# Nanobody mutations against a TfoX domain from Paracoccus

The surface covered by this nanobody is a patch of beta strands and loops, rich in methionine and aromatic side chains and dotted with lysine and arginine. It belongs to a TfoX N-terminal domain-containing protein from Paracoccus. Every structure and binding effect here was computed, not measured.

Target sequence: MVRDPGLEQAIRDDLGDVPALSEKPMFGGLCFLSHGNMICAARQGGAMYRVGKPRYHDALALPGAAPMIHGGREKPGYVWLPDPQLSDDATRARLTGWALECVAALPPKE

Starting nanobody: QLQLQESGPGLVKPSETLSLTCTVSGGSISTRDSVWSWIRQPPGKGLEWIGHINYKGETEYNPSLENRVTISVDTSKNQFSLKLSSVTAADTAVYYCARTEEELELMGAFDYRGQGTLVTVSS

The two are predicted to dock like this:
Amino acid sequence: MVRDPGLEQAIRDDLGDVPALSEKPMFGGLCFLSHGNMICAARQGGAMYRVGKPRYHDALALPGAAPMIHGGREKPGYVWLPDPQLSDDATRARLTGWALECVAALPPKE
Amino acid sequence: QLQLQESGPGLVKPSETLSLTCTVSGGSISTRDSVWSWIRQPPGKGLEWIGHINYKGETEYNPSLENRVTISVDTSKNQFSLKLSSVTAADTAVYYCARTEEELELMGAFDYRGQGTLVTVSS
């Protein structure tokens, strides 16, 4: 699996001053967390954003956005956006804002 | 350092149950937020997620396999196991156990993985 350092850096720049920001490497990608709660993750071919259930359908309406499918099952509140659409700064900012809104409502993880 | 090791028979007859155990060392299987997964790779194919069990004992299985899969944990032995019933030649694969956190599993990401064990289904 091949990481995409350009996408990772773009997402890192989007996140900026997020409280208690941390990163966790994974096979073929990088996960970004605030107080231990996952915000989003980048890997080859796109990125996943944890927008939460209230924003899920708004996020799916973005061009190219798709449900996250794991083990053949949709995972509500998690949206996949492929690379072509991730080059649009406005789209990334929208998803980032919704993901931060979701994560800000969660208790910190230890 | 956390290590995972698969064990079990390398040869299983058709219609029988494939049974594997993953022994976890260097860490506890009960660690909060941990997800313990089984994945497999049939010859010449990509990785296929089989299912997982989390630290609370809750399971989730690949819908294509769920009628035949049981994943369980034995905290006293720091192990989790896979049983796959009614096997056919299509179940021949390298089987891996793996550990991660639930959100990371959605990306196909595992922070620890065993070396894998080949299980062949053959008469």

Numbering runs sequentially along each chain, without an antibody scheme. At the start, the binder's CDR3 loop lay across the target strands, while CDR2 and nearby framework residues met the target's His70 to Lys75 loop. Each step was made from, and compared with, the best design so far, called the parent sequence.

## Step 1: E60Y+M107E

Binder Glu60 in CDR2 formed salt bridges with target Arg73 and Lys75, and Met107 in CDR3 nestled among target Met26, Ala41, Arg43, Met48 and Trp80. The pair was predicted to weaken binding. No reliable pose emerged. Burying a charge in a largely nonpolar pocket is a plausible cause, but neither mutation was tested alone.

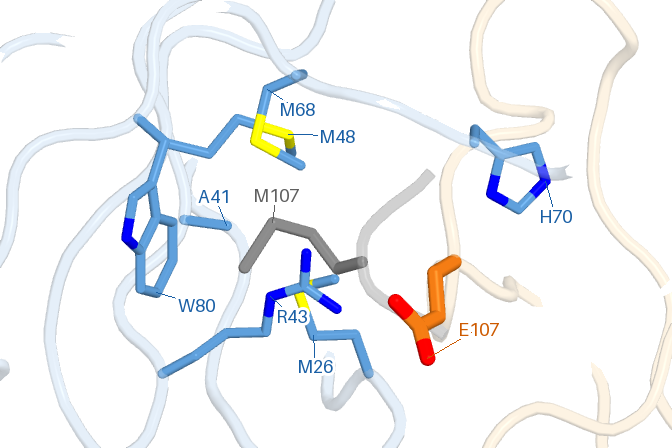
M107E near target Met26, Arg43, Met48 and Trp80, with the old side chain gray, the new one orange and target residues blue. Each close-up shows one of several predicted models, with close polar atoms joined by dashes; a bond that most other predictions lack is treated as absent in the text.

## Step 2: Y61T

Tyr61 in CDR2 had a backbone hydrogen bond with target Arg73. Predicted affinity hardly moved, and the parent sequence stayed. Threonine only grazed target Gly71, so the bond was probably dispensable or offset by small shifts elsewhere.

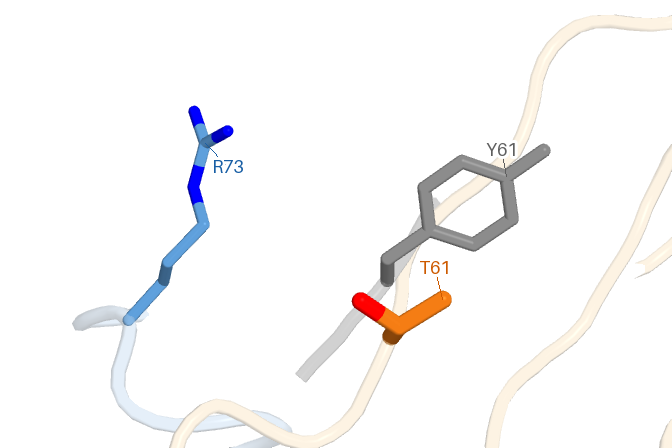
Y61T beside target Arg73.

## Step 3: A109L

Ala109 in CDR3 touched only target Met26. Leucine scored above it and entered the parent sequence. The larger side chain kept that contact and reached target Gly28, Gly29 and Arg43, probably filling space that alanine had left open.

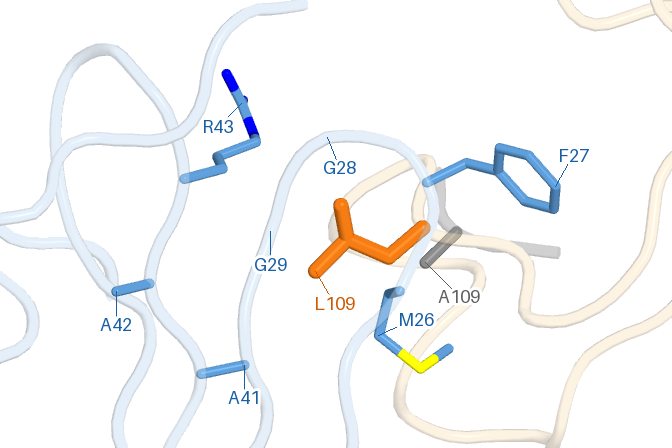
A109L among target Met26, Gly28, Gly29 and Arg43.

## Step 4: E102P

Glu102 in CDR3 had no lasting contact with the target. The predicted effect was neutral, and proline was not kept. It found no partner either, and the loop apparently tolerated its rigidity.

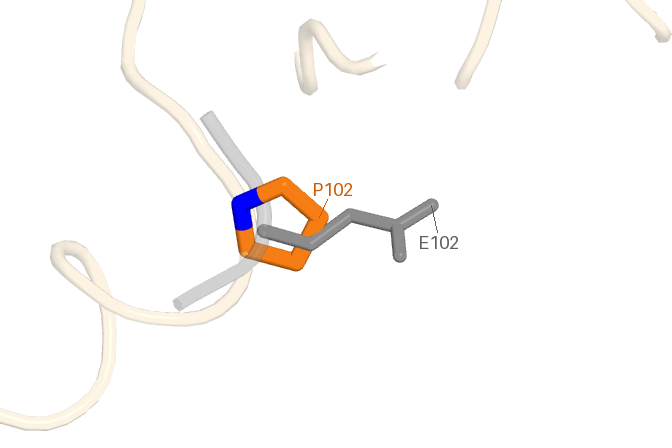
E102P, with no target residue close enough to draw.

## Step 5: E105V

Glu105 in CDR3 lay against target His70 and hydrogen-bonded to it. Valine scored level with the parent sequence and was left out. It still rested on the histidine, suggesting that the hydrogen bond added little.

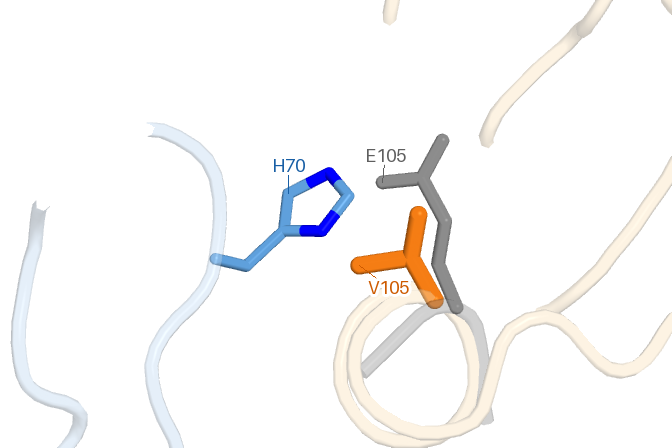
E105V beside target His70.

## Step 6: E60Y+L106K

Binder Glu60 paired with target Lys75, while Leu106 in CDR3 sat among target Met48, Met68, His70, Lys75 and Tyr78. Predicted affinity decreased. The tyrosine merely brushed target Arg73, and the lysine retained only target Lys75, a like charge. The lost salt bridge, the lost packing or both could be responsible.

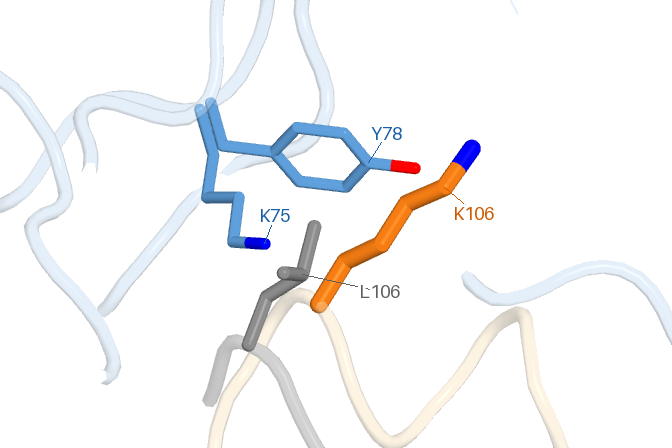
L106K near target Lys75 and Tyr78, with the old binder laid onto the new pose.

## Step 7: F110Q

Phe110 in CDR3 shared a backbone-to-backbone hydrogen bond with target Phe27. Glutamine left predicted binding about the same and was not adopted. The bond survived, as is reasonable for an interaction involving no side-chain atoms.

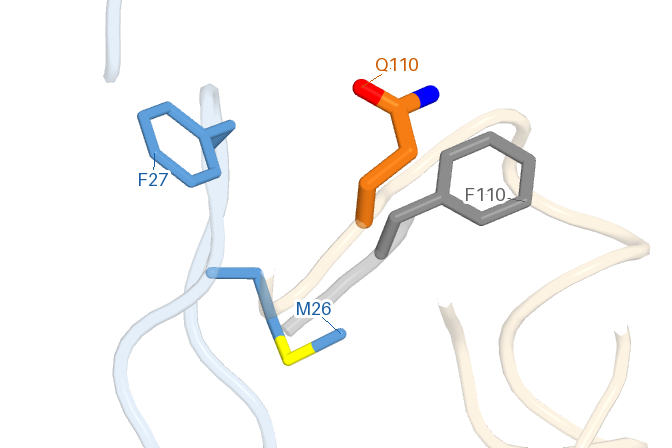
F110Q near target Met26 and Phe27.

## Step 8: D111F

Asp111 in CDR3 touched target Lys24 and Met26, forming a salt bridge with the lysine. The predicted effect was negative. Phenylalanine touched both residues too, which points to the missing charge pair as the cost.

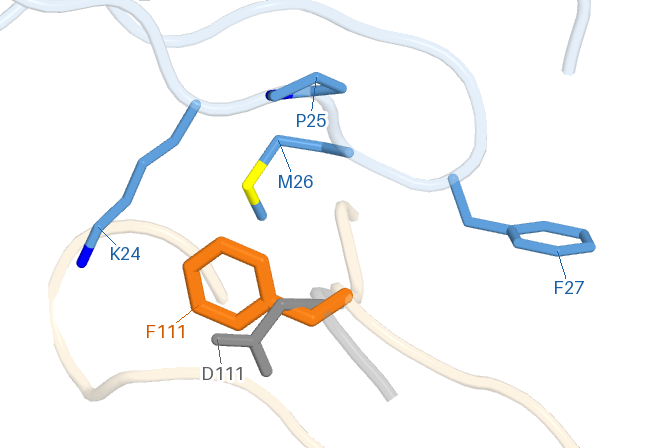
D111F along target Lys24 to Phe27.

## Step 9: T100M

Thr100 in CDR3 made glancing contact with target Met26. Methionine scored below the parent sequence. It formed no stable target contact. Its bulk may have disturbed the loop, though the contacts explain little.

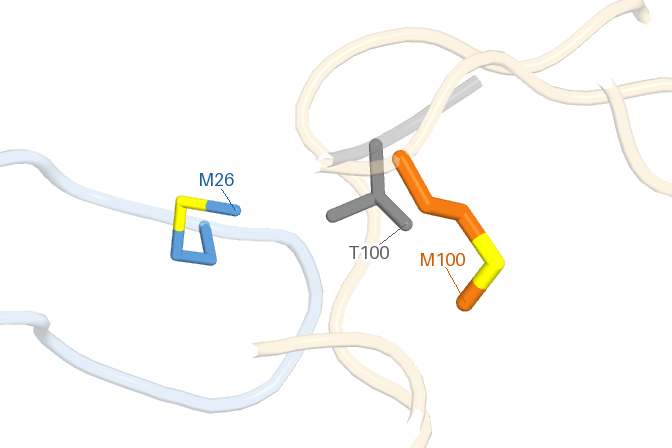
T100M near target Met26.

## Step 10: T100S+F110Y

Binder Thr100 skimmed target Met26, and binder Phe110 held the backbone bond to target Phe27. Together the mutations were predicted to strengthen binding, and both were carried forward. The contacts were unchanged, so they do not explain the gain, and neither mutation can be credited alone.

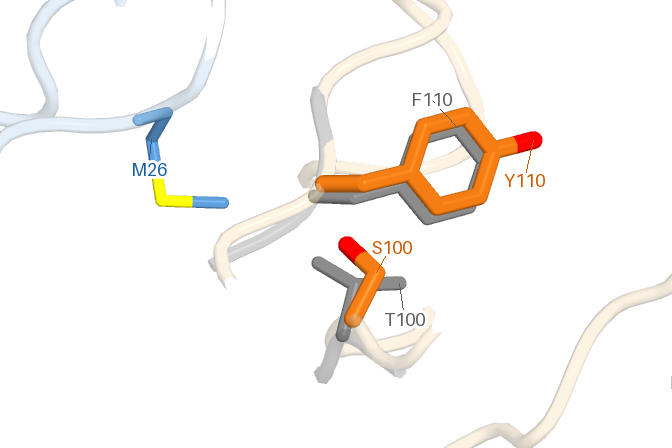
F110Y and T100S near target Met26.

## Step 11: E103D+L109F

In CDR3, Glu103 touched target Met38 and Tyr78 and paired with Arg50, while Leu109 covered target Met26, Gly28, Gly29 and Arg43. This variant scored below the parent sequence. Aspartate kept its partners, adding a hydrogen bond to the target Met38 backbone and a salt bridge to target Lys109. Phenylalanine, however, left the leucine's site for target Lys24. That looks the likelier cause, although it was not isolated.

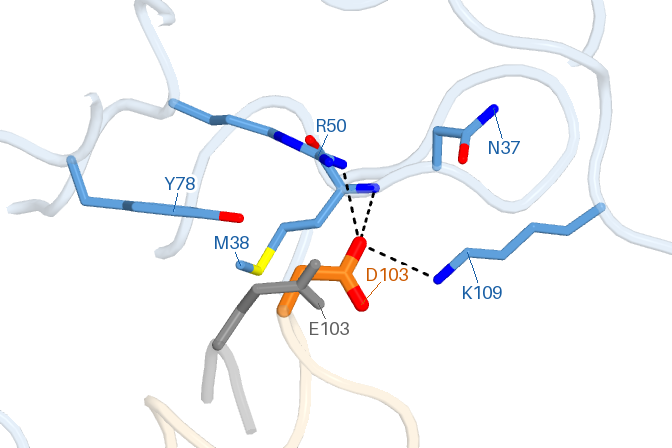
E103D among target Met38, Arg50, Tyr78 and Lys109.

## Step 12: E105V

In the updated parent sequence, Glu105 still hydrogen-bonded to target His70. Predicted affinity again held steady, and glutamate stayed. This time valine scarcely reached the histidine, further suggesting a minor contact.

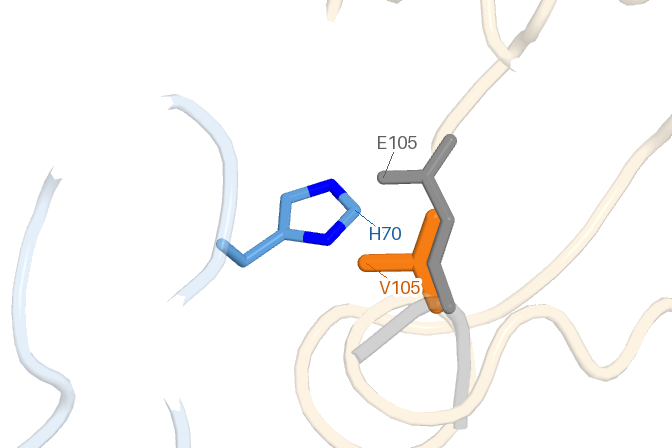
E105V next to target His70.

## Step 13: E105L+Y110E

Binder Glu105 contacted target His70, and binder Tyr110 bonded to the backbone of target Phe27. The combination was predicted to weaken binding. Leucine touched the histidine without a hydrogen bond, glutamate kept the backbone bond, and binder Leu104 lost target Met38. Since position 105 had tolerated valine, suspicion falls on Y110E, without proof.

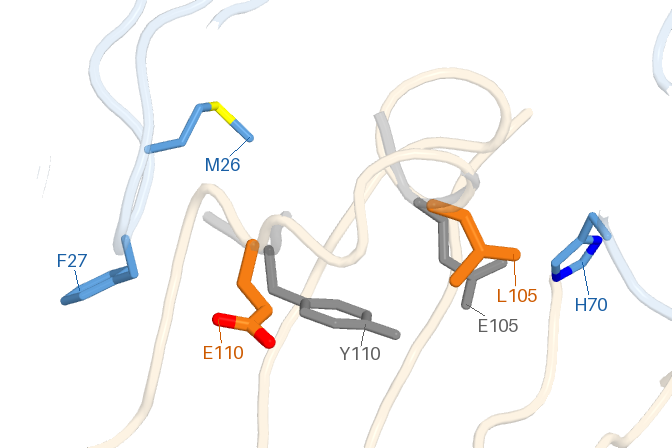
Y110E and E105L with target Met26, Phe27 and His70.

## Step 14: Y110L

Binder Tyr110, the backbone partner of target Phe27, was now changed alone. Predicted affinity decreased. The bond persisted, but binder Leu106 lost target Met68 and binder Leu109 lost target Gly28. Tyrosine may help seat the loop, although glutamine's earlier match with phenylalanine argues against a simple need for a ring.

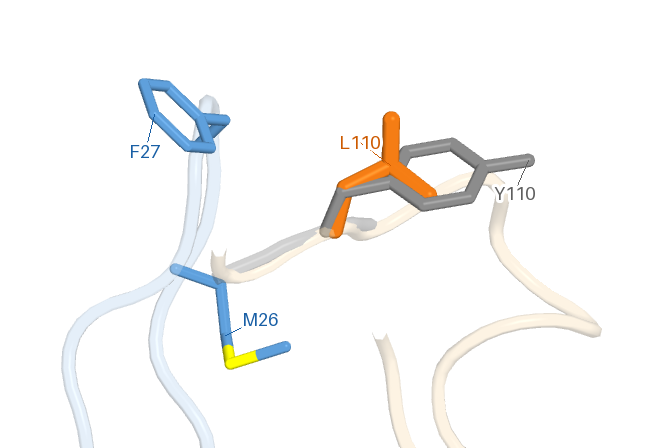
Y110L near target Met26 and Phe27.

## Step 15: E101T

Glu101 in CDR3 formed a salt bridge with target Lys24. The predicted effect was positive, and threonine joined the parent sequence. It had no persistent target contact, so the contacts offer no explanation. Perhaps the bridge was redundant with that of binder Asp111, and removing a charge eased repulsion within an acidic loop.

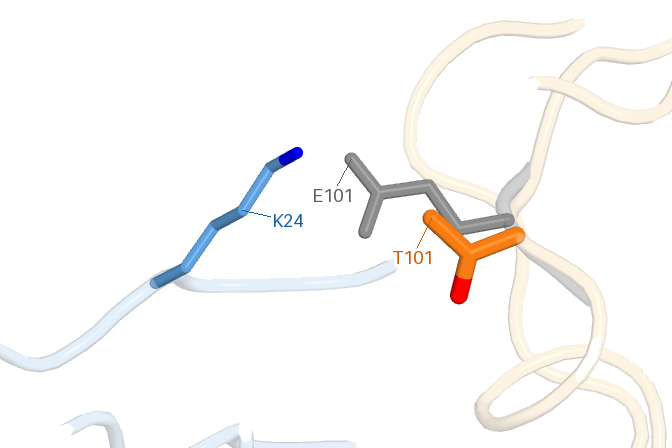
E101T near target Lys24.

## Step 16: D33L+G108P

Asp33 in CDR1 paired with target Lys109, and Gly108 in CDR3 lightly touched target Met1. The variant scored far below the parent sequence. Leucine found no partner, proline only grazed target Phe27, Arg43 and His70, and binder Glu60 lost its bridge to target Lys75. Proline may have distorted the loop, but its effect cannot be separated from that of D33L.

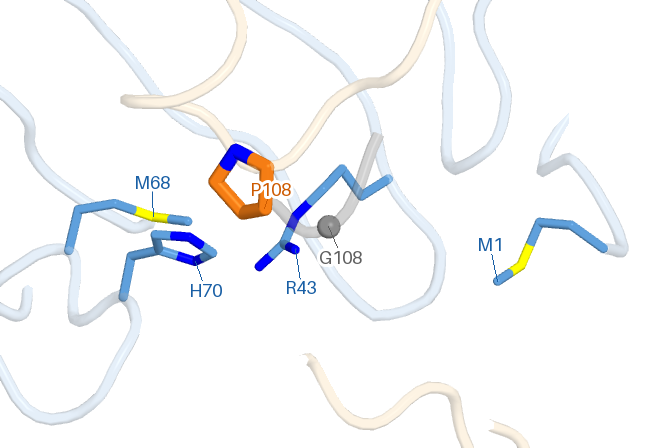
G108P with target Met1, Arg43, Met68 and His70.

## Step 17: L109S+Y110F

Binder Leu109 lay against target Met26, Gly28, Gly29 and Arg43, next to binder Tyr110 and its bond to target Phe27. Predicted affinity decreased sharply. Serine touched target Met26 and hydrogen-bonded to the Phe27 backbone but lost the other partners, while phenylalanine kept its backbone bond. Lost leucine packing seems the likely cause, though removing the tyrosine hydroxyl may have contributed.

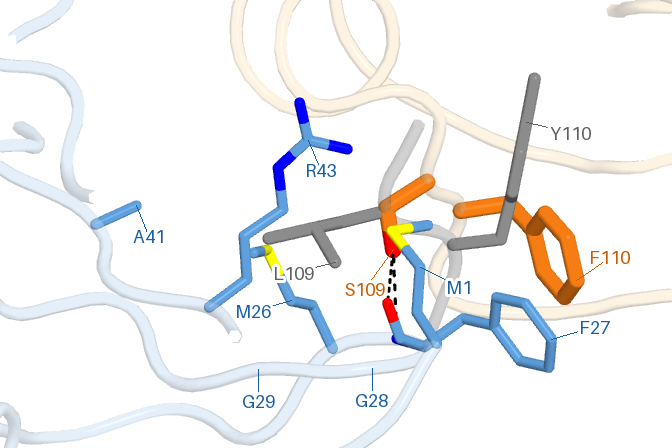
L109S and Y110F near target Met26 to Gly29 and Arg43.

## Step 18: L109N

Binder Leu109, spanning target Met26, Gly28, Gly29 and Arg43, was next replaced alone. Asparagine was predicted to weaken binding greatly. Like serine, it touched target Met26 and Phe27 and bonded to the latter's backbone. That polar bond apparently could not replace leucine's packing.

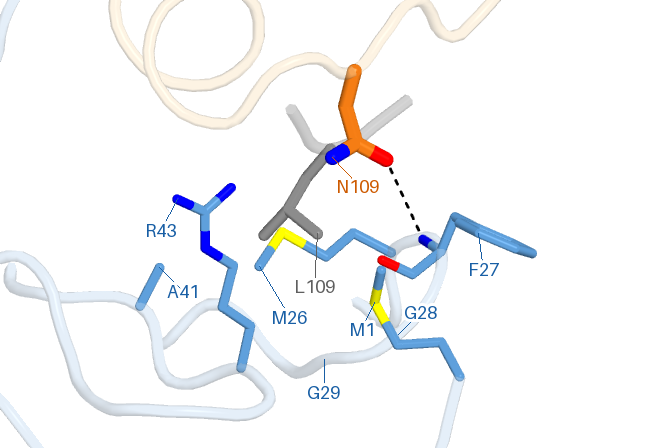
L109N near target Met26 to Gly29 and Arg43.

## Step 19: L109I

Binder Leu109, with the same target neighbours, was exchanged for its isomer. The predicted effect was strongly negative. Isoleucine retained only target Met26. It branches closer to the backbone, so shape probably matters here as well as hydrophobicity.

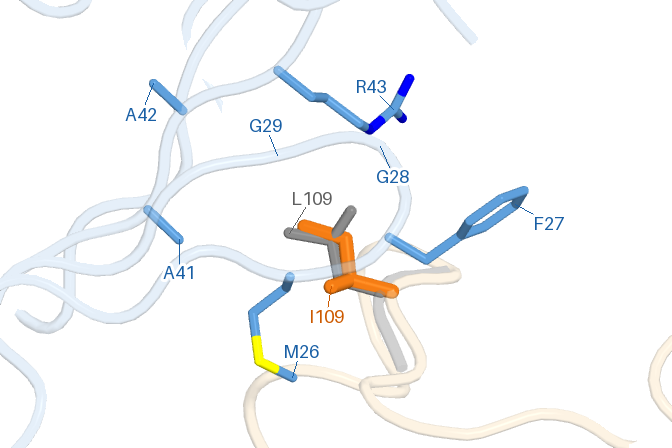
L109I among target Met26 to Gly29 and Ala41 to Arg43.

## The final design

The best design was the one from step 15, carrying T100S+E101T+A109L+F110Y. It scored far above the starting nanobody, and its interface was predicted with moderate confidence.

Final sequence: QLQLQESGPGLVKPSETLSLTCTVSGGSISTRDSVWSWIRQPPGKGLEWIGHINYKGETEYNPSLENRVTISVDTSKNQFSLKLSSVTAADTAVYYCARSTEELELMGLYDYRGQGTLVTVSS

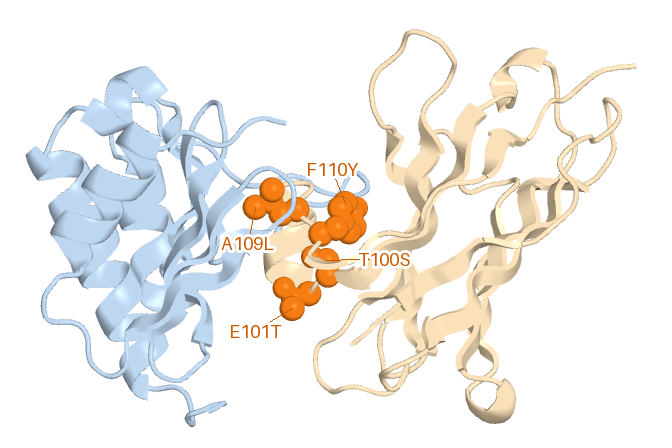
The final complex, with the target pale blue, the binder pale orange and side chains that differ from the start as orange spheres.

## What this target wants from a binder

The predictions favored a closely fitted hydrophobic CDR3. The clearest preference was leucine at binder position 109, reaching target Met26, Gly28, Gly29 and Arg43. Alanine, asparagine and isoleucine all scored below it, as did pairs containing serine or phenylalanine. Binder Leu104, Leu106 and Met107 covered the rest of the nonpolar patch, and pairs placing a charge at 106 or 107 were disfavored.

Around that core, the models favored keeping binder Asp111 opposite target Lys24. Binder Asp33, Glu60 and Glu103 also met basic target residues, though they were only changed in pairs. Not every salt bridge helped, since threonine was preferred to glutamate at binder position 101.

Elsewhere on the binder, the predictions favored Ser100 together with Tyr110, while positions 61, 102 and 105 tolerated the single mutations tried. They argued against methionine at 100, leucine at 110, and the combinations E105L+Y110E and D33L+G108P.